A binder at this site on bacterial phosphopantetheine adenylyltransferase has to meet two kinds of chemistry at once. Leucines, methionines and a tyrosine lie among charged side chains and polar loops, and covering the nonpolar groups risks stripping water from their polar neighbours.

Target sequence: MKKRIAVYPGSFDPVTYGHLDIIRRGLEVFDELVIAVARNSEKKGLFSIPERIELLERLVDNKRVRIETFDGLLVDFVLSHGSRVILRGLRAVSDFEYEFMLAQTNRAMHDEVETMFMMTSVPYVYLSSTVVKEIATLGGPVETFVPPAVQDALKKKLSQN

Starting binder, a 63-residue miniprotein facing the site with two helices: DKEPSDPADRRLAAIQRRLARRVERRAAAAERSGEATEASRADSQDKLEVLDRQIQTLKKRGQ

Co-folded model of the target and the binder:
Amino acid sequence: MKKRIAVYPGSFDPVTYGHLDIIRRGLEVFDELVIAVARNSEKKGLFSIPERIELLERLVDNKRVRIETFDGLLVDFVLSHGSRVILRGLRAVSDFEYEFMLAQTNRAMHDEVETMFMMTSVPYVYLSSTVVKEIATLGGPVETFVPPAVQDALKKKLSQN
Amino acid sequence: DKEPSDPADRRLAAIQRRLARRVERRAAAAERSGEATEASRADSQDKLEVLDRQIQTLKKRGQ
Repeated sequence: MKKRIAVYPGSFDPVTYGHLDIIRRGLEVFDELVIAVARNSEKKGLFSIPERIELLERLVDNKRVRIETFDGLLVDFVLSHGSRVILRGLRAVSDFEYEFMLAQTNRAMHDEVETMFMMTSVPYVYLSSTVVKEIATLGGPVETFVPPAVQDALKKKLSQN
Repeated sequence: DKEPSDPADRRLAAIQRRLARRVERRAAAAERSGEATEASRADSQDKLEVLDRQIQTLKKRGQ
């Protein structure tokens, strides 16, 4: 019997309730998820790749979920993990034309790989890691956007700078 | 930098370059209109990094 595995790529810098909602709902559709943290996203991020992975592991303690990093082409990573599906979240402010063209380019590279979009739940349609970081940097409250572990990590990271 | 040697890879790289130029034009327009935010700037930069990585990988496949 063939497991349905989806790959959920992103920077997760940091993980938010929006990401966690997609992971939870993704597990209702797929047997397993691979959360794929793009290694080259570290250059401009607030959190290091190890810090992002640690937070994800603490918050997504689920045997059906693996958390990994990748370099290179996402489609190669997907196939190497026994998957044929890229899972992407779409928000109210997402650039759908970009997502559509990127998905078409990925399919042109390897036509076995499909991109599936999941609309974010209503509370999270404007939520992004960047918005969370902006609010936190200005001293604003973030508890409706991220779990306590991430709140603590933001306070610690921003006090060091 | 050398173009990809494979004709299909050259076409894919050209498509990705066009998409990158679109991202850049939209970002520049948002700056001119005063609509750019730190969030939108970060989003544009992330898109450009994804496209650059894919273009560079296609160039190397001809080696």

All structures and outcomes here were predicted by a structural model, so they are plausible but have not been checked by experiment. Each design made one or two swaps in the binder and was compared with the reference, meaning the best design up to that point.

## Design 1: Leu12Phe

Leu12, on the binder's first helix, rested against target Met109. With phenylalanine in its place, the design ranked higher and became the reference. The ring kept Met109 and also reached target Ala108, probably covering more nonpolar surface. Contacts shifted on the second helix too, where binder Asp43 gained a salt bridge to target Arg91.

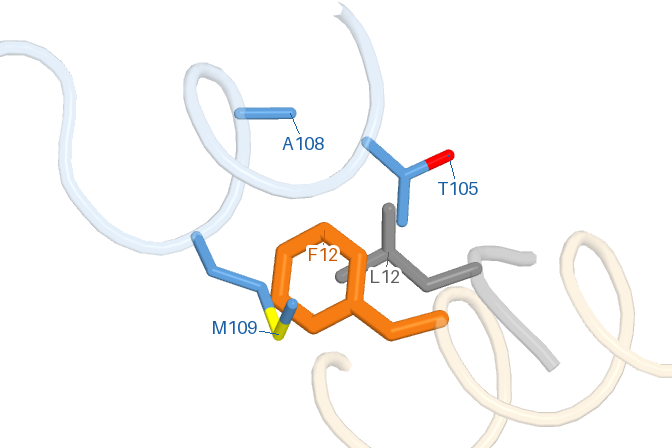
Leu12Phe beside target Thr105, Ala108 and Met109, with the old side chain in gray, the new one in orange and target residues in blue. Dashes in these pictures mark polar contacts in a single prediction; some don't hold up in repeat predictions, and the text doesn't count them.

## Design 2: Val23Leu

Further along the first helix, Val23 touched target Tyr98 and was swapped for leucine. Predicted affinity decreased, and valine stayed. The binder could no longer be placed reliably on the target, leaving no contacts to interpret, though the longer side chain may have lacked room beside the tyrosine.

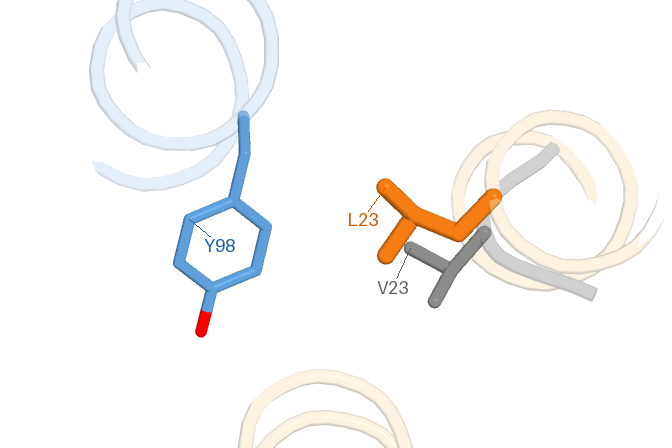
Val23Leu next to target Tyr98.

## Design 3: Gln16Phe and Leu19Met

Two first-helix residues changed together: Gln16, which lay on target Thr105, and Leu19, which lay on target Tyr98 and Met101. The design ranked far better, and both swaps were carried forward.

Each new side chain kept the old partners, with Phe16 adding target Met109 and Met19 adding target Leu102. Binder Arg61 also formed a salt bridge with target Asp76. An aromatic ring and a flexible thioether plausibly made a more continuous hydrophobic face against this target helix, although the comparison could not divide the credit between them.

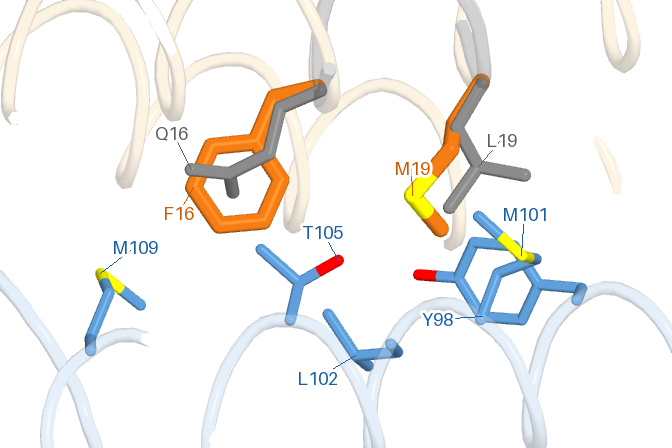
Gln16Phe and Leu19Met against target Tyr98, Met101, Leu102, Thr105 and Met109.

## Design 4: Glu38Lys

This swap reversed the charge of Glu38, a second-helix residue that only grazed target Thr130 and Glu134. The ranking hardly moved, so the reference stood. Lys38 lay against Glu134 without forming a salt bridge. Opposite charges might have been expected to help, but their attraction is often weak where water can screen it.

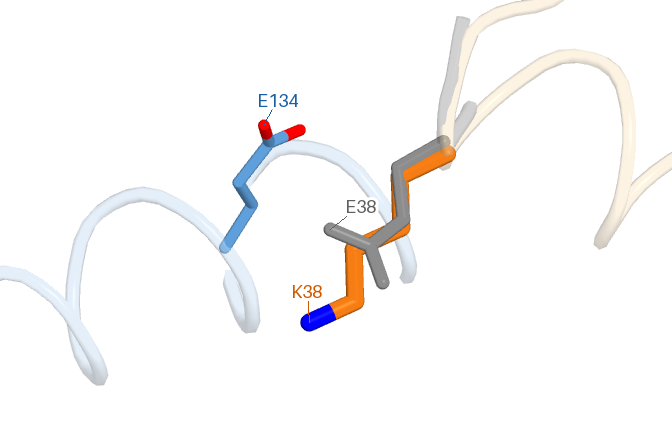
Glu38Lys near target Glu134.

## Design 5: Lys47Val

Lys47, on the second helix, leaned on target Tyr98 and Asp95 and formed a salt bridge with the latter. Swapping it for valine made the design rank far lower, and lysine was retained. No dependable binding arrangement emerged. Valine is short, uncharged and poorly suited to helices, so lost reach, lost polar pairing and a less stable helix could all have contributed.

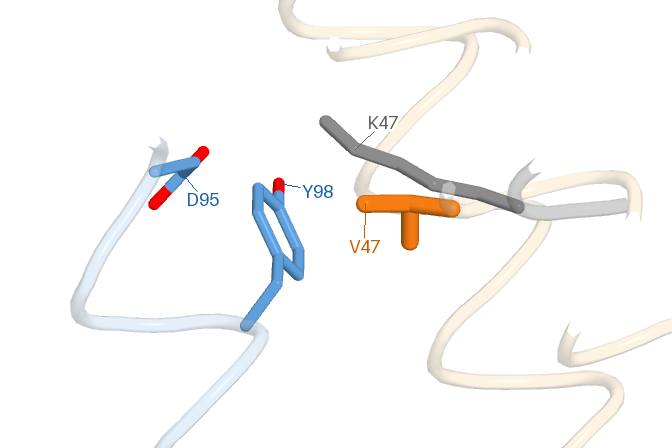
Lys47Val with target Asp95 and Tyr98.

## Design 6: Phe16Ala

Phe16, which spanned target Thr105 and Met109, was cut back to alanine. This design ranked worse and was set aside. Ala16 held no lasting contact with the target, and several second-helix contacts rearranged. Because Met19 was still present, the result suggested that the ring at position 16 made a contribution of its own.

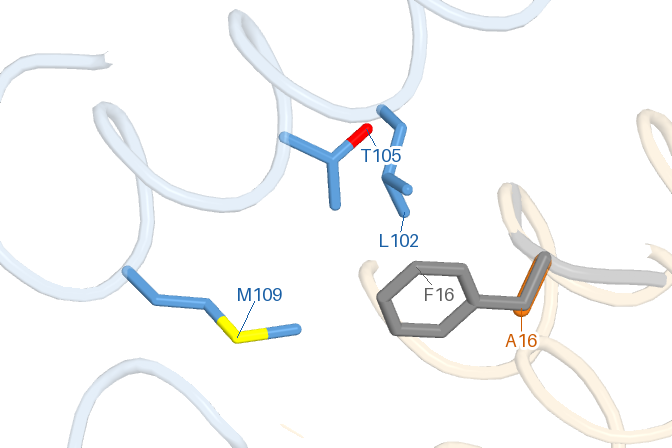
Phe16Ala facing target Leu102, Thr105 and Met109.

## Design 7: Arg26Val

Valine replaced Arg26, a first-helix residue in marginal contact with target Asp95. Predicted affinity fell, and arginine was kept. Val26 found no steady partner, and the contacts alone explained little. Arginine may have offered a longer-range attraction to the acidic target Asp95 and Glu97, or simply supported the helix better.

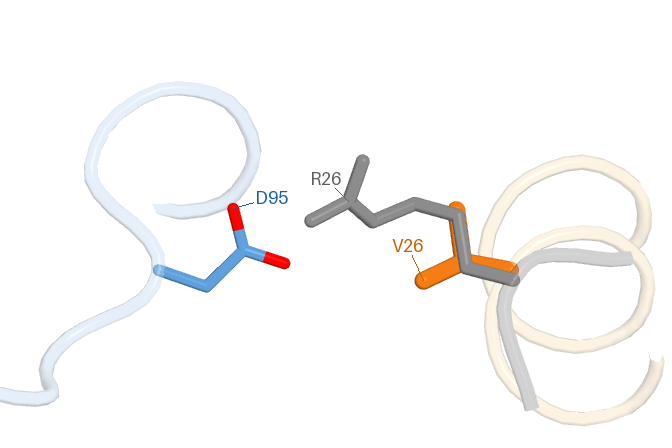
Arg26Val near target Asp95.

## Design 8: Met19Trp

Met19 sat against target Tyr98, Met101 and Leu102 before being swapped for tryptophan. The design ranked about level with the reference, which kept methionine. Trp19 held Tyr98 and Met101 but traded Leu102 for target Glu97. Nearby, binder Arg26 gained a salt bridge to Glu97 while binder Arg22 lost one to target Asp95. There seemed to be room for a large ring, with gains and losses roughly cancelling.

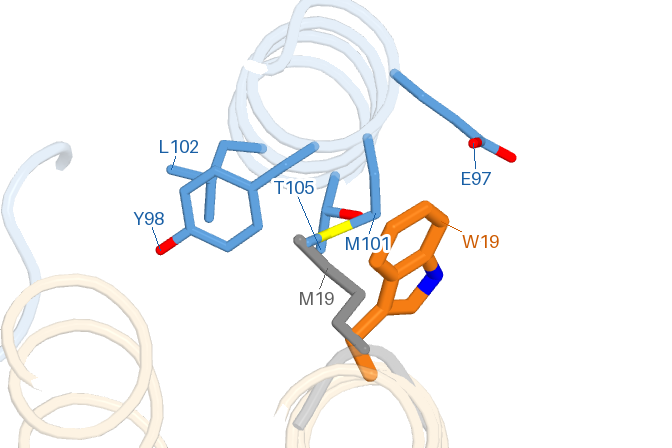
Met19Trp among target Glu97, Tyr98, Met101, Leu102 and Thr105.

## Design 9: Gln54Tyr

On the second helix, Gln54 touched target Leu73. Tyrosine at this position left predicted affinity essentially unchanged and was not adopted. Its ring reached target Gly72, Leu74 and Leu102 as well as Leu73, but binder Leu58 lost its hold on Leu73. The broader contact may have only repaid the cost of fitting the ring in.

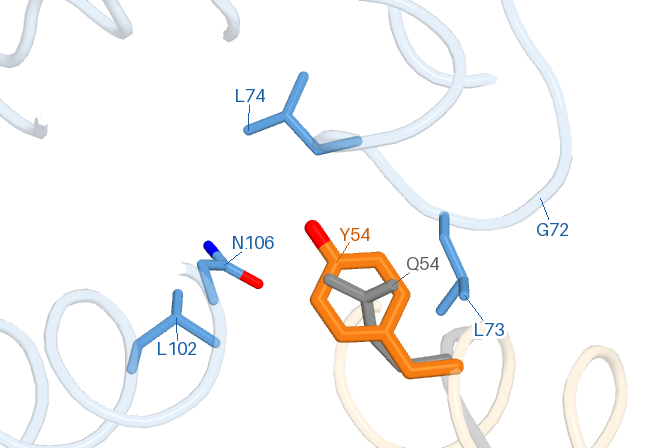
Gln54Tyr with target Gly72, Leu73, Leu74, Leu102 and Asn106.

## Design 10: Gln54Asn

The same glutamine, resting on target Leu73, was next shortened by one methylene to asparagine. This design ranked better and became the reference. Asn54 still touched Leu73, while binder Val50 gained target Leu102, binder Arg53 gained target Ala38, and binder Leu58 eased away from Leu73. The shorter amide may have let neighbouring residues settle more favorably, since it acquired no new partner itself.

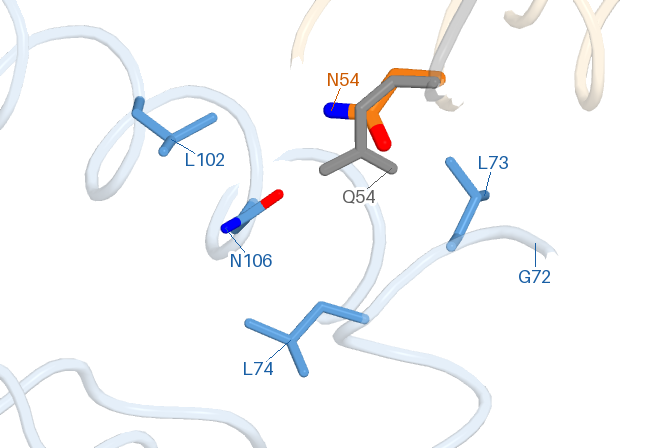
Gln54Asn beside target Gly72, Leu73, Leu74, Leu102 and Asn106.

## Design 11: Val50Phe

Val50, a turn earlier on the second helix and in contact with target Leu102, was enlarged to phenylalanine. The result ranked lower, so valine remained. The ring reached only the same leucine, while binder Glu49 lost its backbone hydrogen bond to target Asn40 and binder Arg53 left target Ala38. The added bulk probably disturbed the surrounding fit.

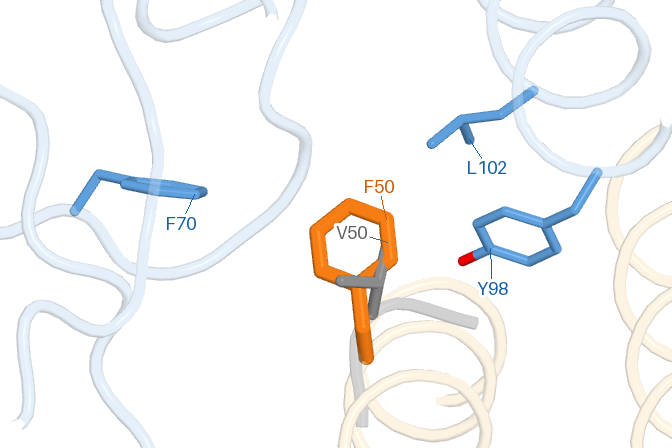
Val50Phe among target Phe70, Tyr98 and Leu102.

## Design 12: Glu49Ser

Glu49, on the second helix, made a backbone hydrogen bond to target Asn40. A swap to serine made no appreciable difference to the ranking, and the reference was unchanged. Ser49 made the same bond, as would be expected of a main-chain interaction that needed little from the glutamate side chain.

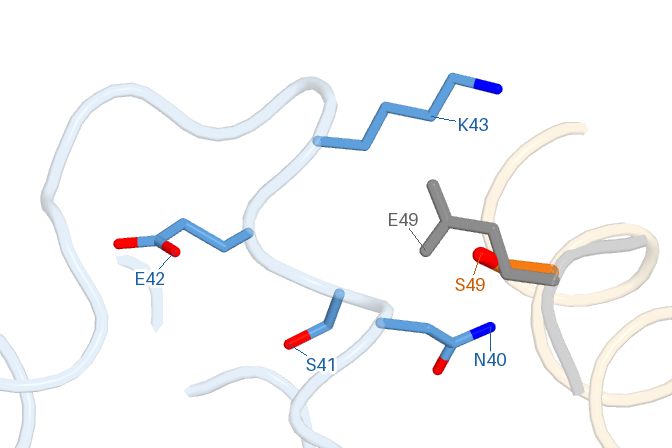
Glu49Ser alongside target Asn40, Ser41, Glu42 and Lys43.

## Design 13: Leu58Gly

Late in the second helix, Leu58 now only brushed target Leu73. Replacing it with glycine sharply decreased predicted affinity, and the swap was dropped. Gly58 had no stable target contact, and distant salt bridges disappeared, from binder Arg22 to target Asp95 and from binder Asp43 to target Arg91. Glycine removes side-chain packing and loosens helices, so the damage likely came through the binder's own structure.

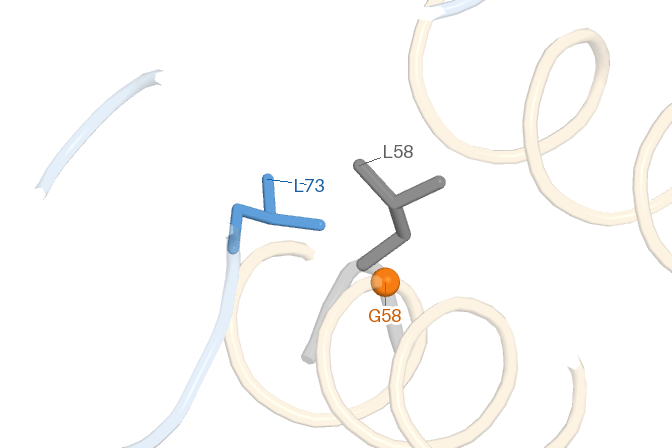
Leu58Gly near target Leu73.

## Design 14: Ala39Glu

Ala39, early in the second helix, lightly touched target Ser128, Thr130, Val131 and Glu134. With glutamate there, the design ranked much as before and was not taken forward. Glu39 formed a hydrogen bond to Ser128 and a salt bridge to target Arg91, but binder Asp43 lost its own bridge to that arginine. One acid apparently took over from another for little net benefit.

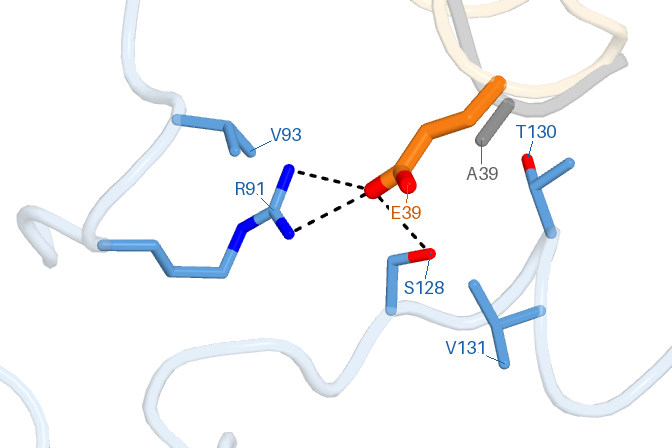
Ala39Glu with target Arg91, Val93, Ser128, Thr130 and Val131.

## Design 15: Asn54Arg

Arginine took the place of Asn54, which lay against target Leu73. The design ranked far worse, and asparagine stayed. Arg54 still touched Leu73, but binder Asp43 lost its salt bridge to target Arg91 and binder Glu49 its bond to target Asn40. Since tyrosine had been tolerated here, size alone was an unlikely cause. A positive charge among the target's leucines was a more plausible one.

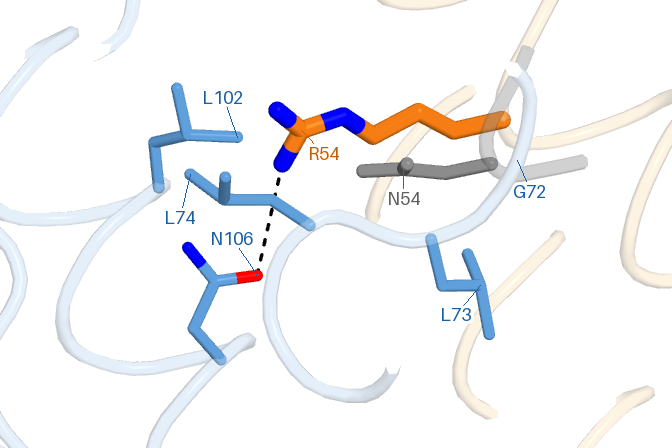
Asn54Arg facing target Gly72, Leu73, Leu74, Leu102 and Asn106.

## Design 16: Phe16Glu and Ala39Phe

One swap fell on each helix. Phe16 had covered target Thr105 and Met109, and Ala39 had skimmed target Ser128, Thr130, Val131 and Glu134. Predicted affinity decreased greatly, and neither swap was kept.

The binder shifted on the target, and neither new residue made a persistent contact. Losing the ring at position 16 had already proved costly with alanine, and a carboxylate would suit that largely nonpolar patch poorly. Bulk at position 39 may have added to the harm, but it was not tested alone.

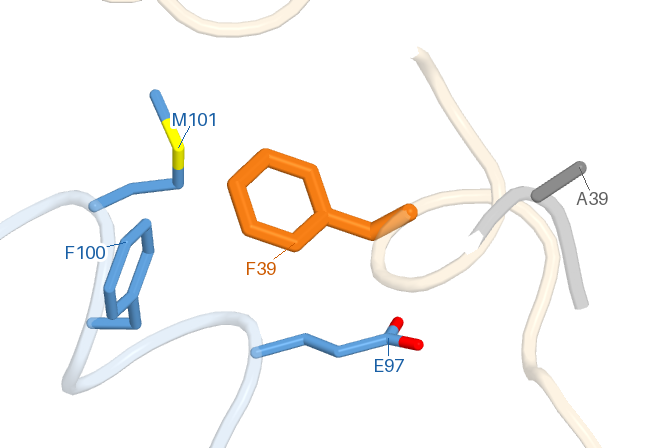
Ala39Phe, with the old binder overlaid on the new pose and target Glu97, Phe100 and Met101 drawn.

## Design 17: Lys47His and Glu49Tyr

Before these second-helix swaps, Lys47 paired with target Asp95 and lay on target Tyr98, while Glu49 made its backbone bond to target Asn40. The design ranked about the same, leaving the reference in place.

His47 kept Tyr98 but lost Asp95, which formed a salt bridge with binder Arg26 instead. Tyr49 touched target Glu42 and no longer bonded to Asn40. The lysine's bridge thus seemed dispensable in this combination, perhaps because Tyr98 stayed covered and Arg26 stepped in, though Tyr49 could also have offset a loss.

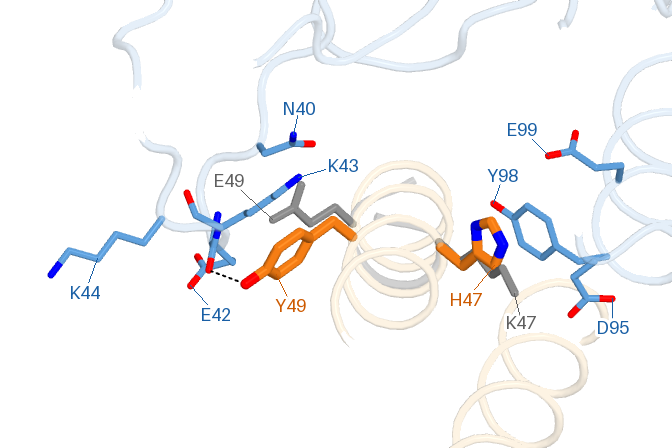
Lys47His and Glu49Tyr with target residues including Asn40, Glu42, Asp95 and Tyr98.

## Design 18: Glu49Tyr and Thr57Leu

Glu49, the backbone partner of target Asn40, again became tyrosine, this time with leucine replacing Thr57, which sat on target Gly72 and Leu73. The pair ranked lower and was discarded. Tyr49 lay against Asn40 and hydrogen-bonded to its backbone, and Leu57 kept the threonine's partners. However, binder Val50 lost target Leu102 and binder Arg53 lost target Ala38. The second helix may have been nudged out of place, though neither swap could be singled out.

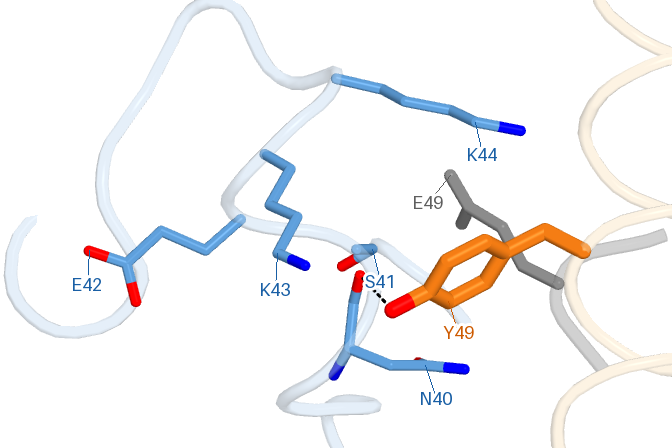
Glu49Tyr beside target Asn40, Ser41, Glu42, Lys43 and Lys44.

## Design 19: Thr57Tyr

Thr57 alone was swapped for tyrosine, where the second helix met target Gly72 and Leu73. The design ranked worse, and threonine was retained. Tyr57 touched the same residues, but binder Val50 and Arg53 again lost target Leu102 and Ala38, respectively, and binder Glu49 lost its bond to target Asn40. The losses shared with design 18 suggested that larger side chains at position 57 fitted poorly against this loop.

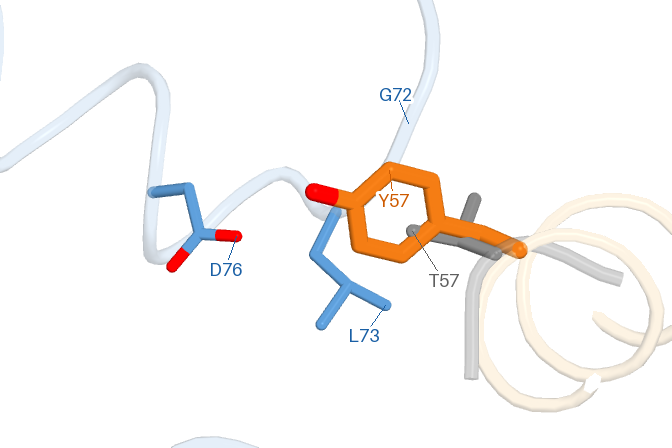
Thr57Tyr against target Gly72, Leu73 and Asp76.

## The final design

Design 10 was the best overall. It carried Leu12Phe, Gln16Phe, Leu19Met and Gln54Asn, ranked far higher than the start, and had a confidently predicted interface.

Final sequence: DKEPSDPADRRFAAIFRRMARRVERRAAAAERSGEATEASRADSQDKLEVLDRNIQTLKKRGQ

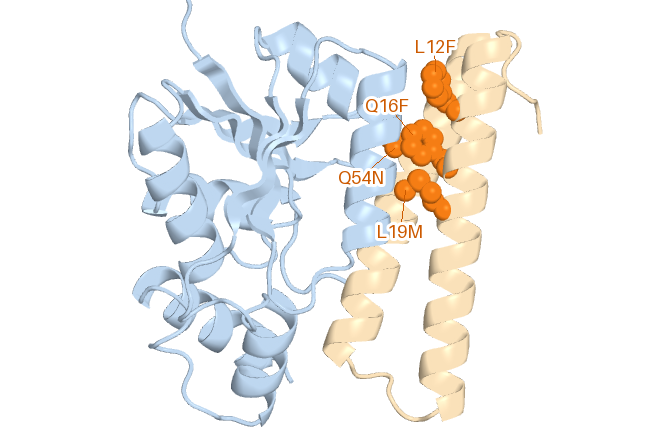
The whole final complex, with the target in pale blue, the binder in pale orange and the side chains that differ from the start as orange spheres.

## What this target wants from a binder

On the first helix, the predictions favored large hydrophobic side chains along the target stretch from Tyr98 to Met109: phenylalanine at binder positions 12 and 16, and methionine at 19, where tryptophan did about as well. Basic residues suited the adjoining acids. Binder Arg22 paired with target Asp95 and Glu97, and Arg26 was preferred to valine despite little direct contact. Position 47 appeared to need a polar side chain able to reach target Tyr98, either lysine or, alongside Tyr49, histidine.

On the second helix, the predictions favored compact residues: Val50 against target Leu102, and Asn54 and Thr57 against the loop bearing target Leu73. Binder Asp43, Leu51, Arg53 and Arg61 supplied further contacts, though none was varied. The single swaps at positions 38, 39 and 49 changed little, even when they added a contact.

The changes to avoid, by these predictions, were loss of the ring at 16, extra bulk at 23, 50 or 57, valine at 26 or 47, arginine at 54, and glycine at 58, where leucine probably supported the binder's own fold.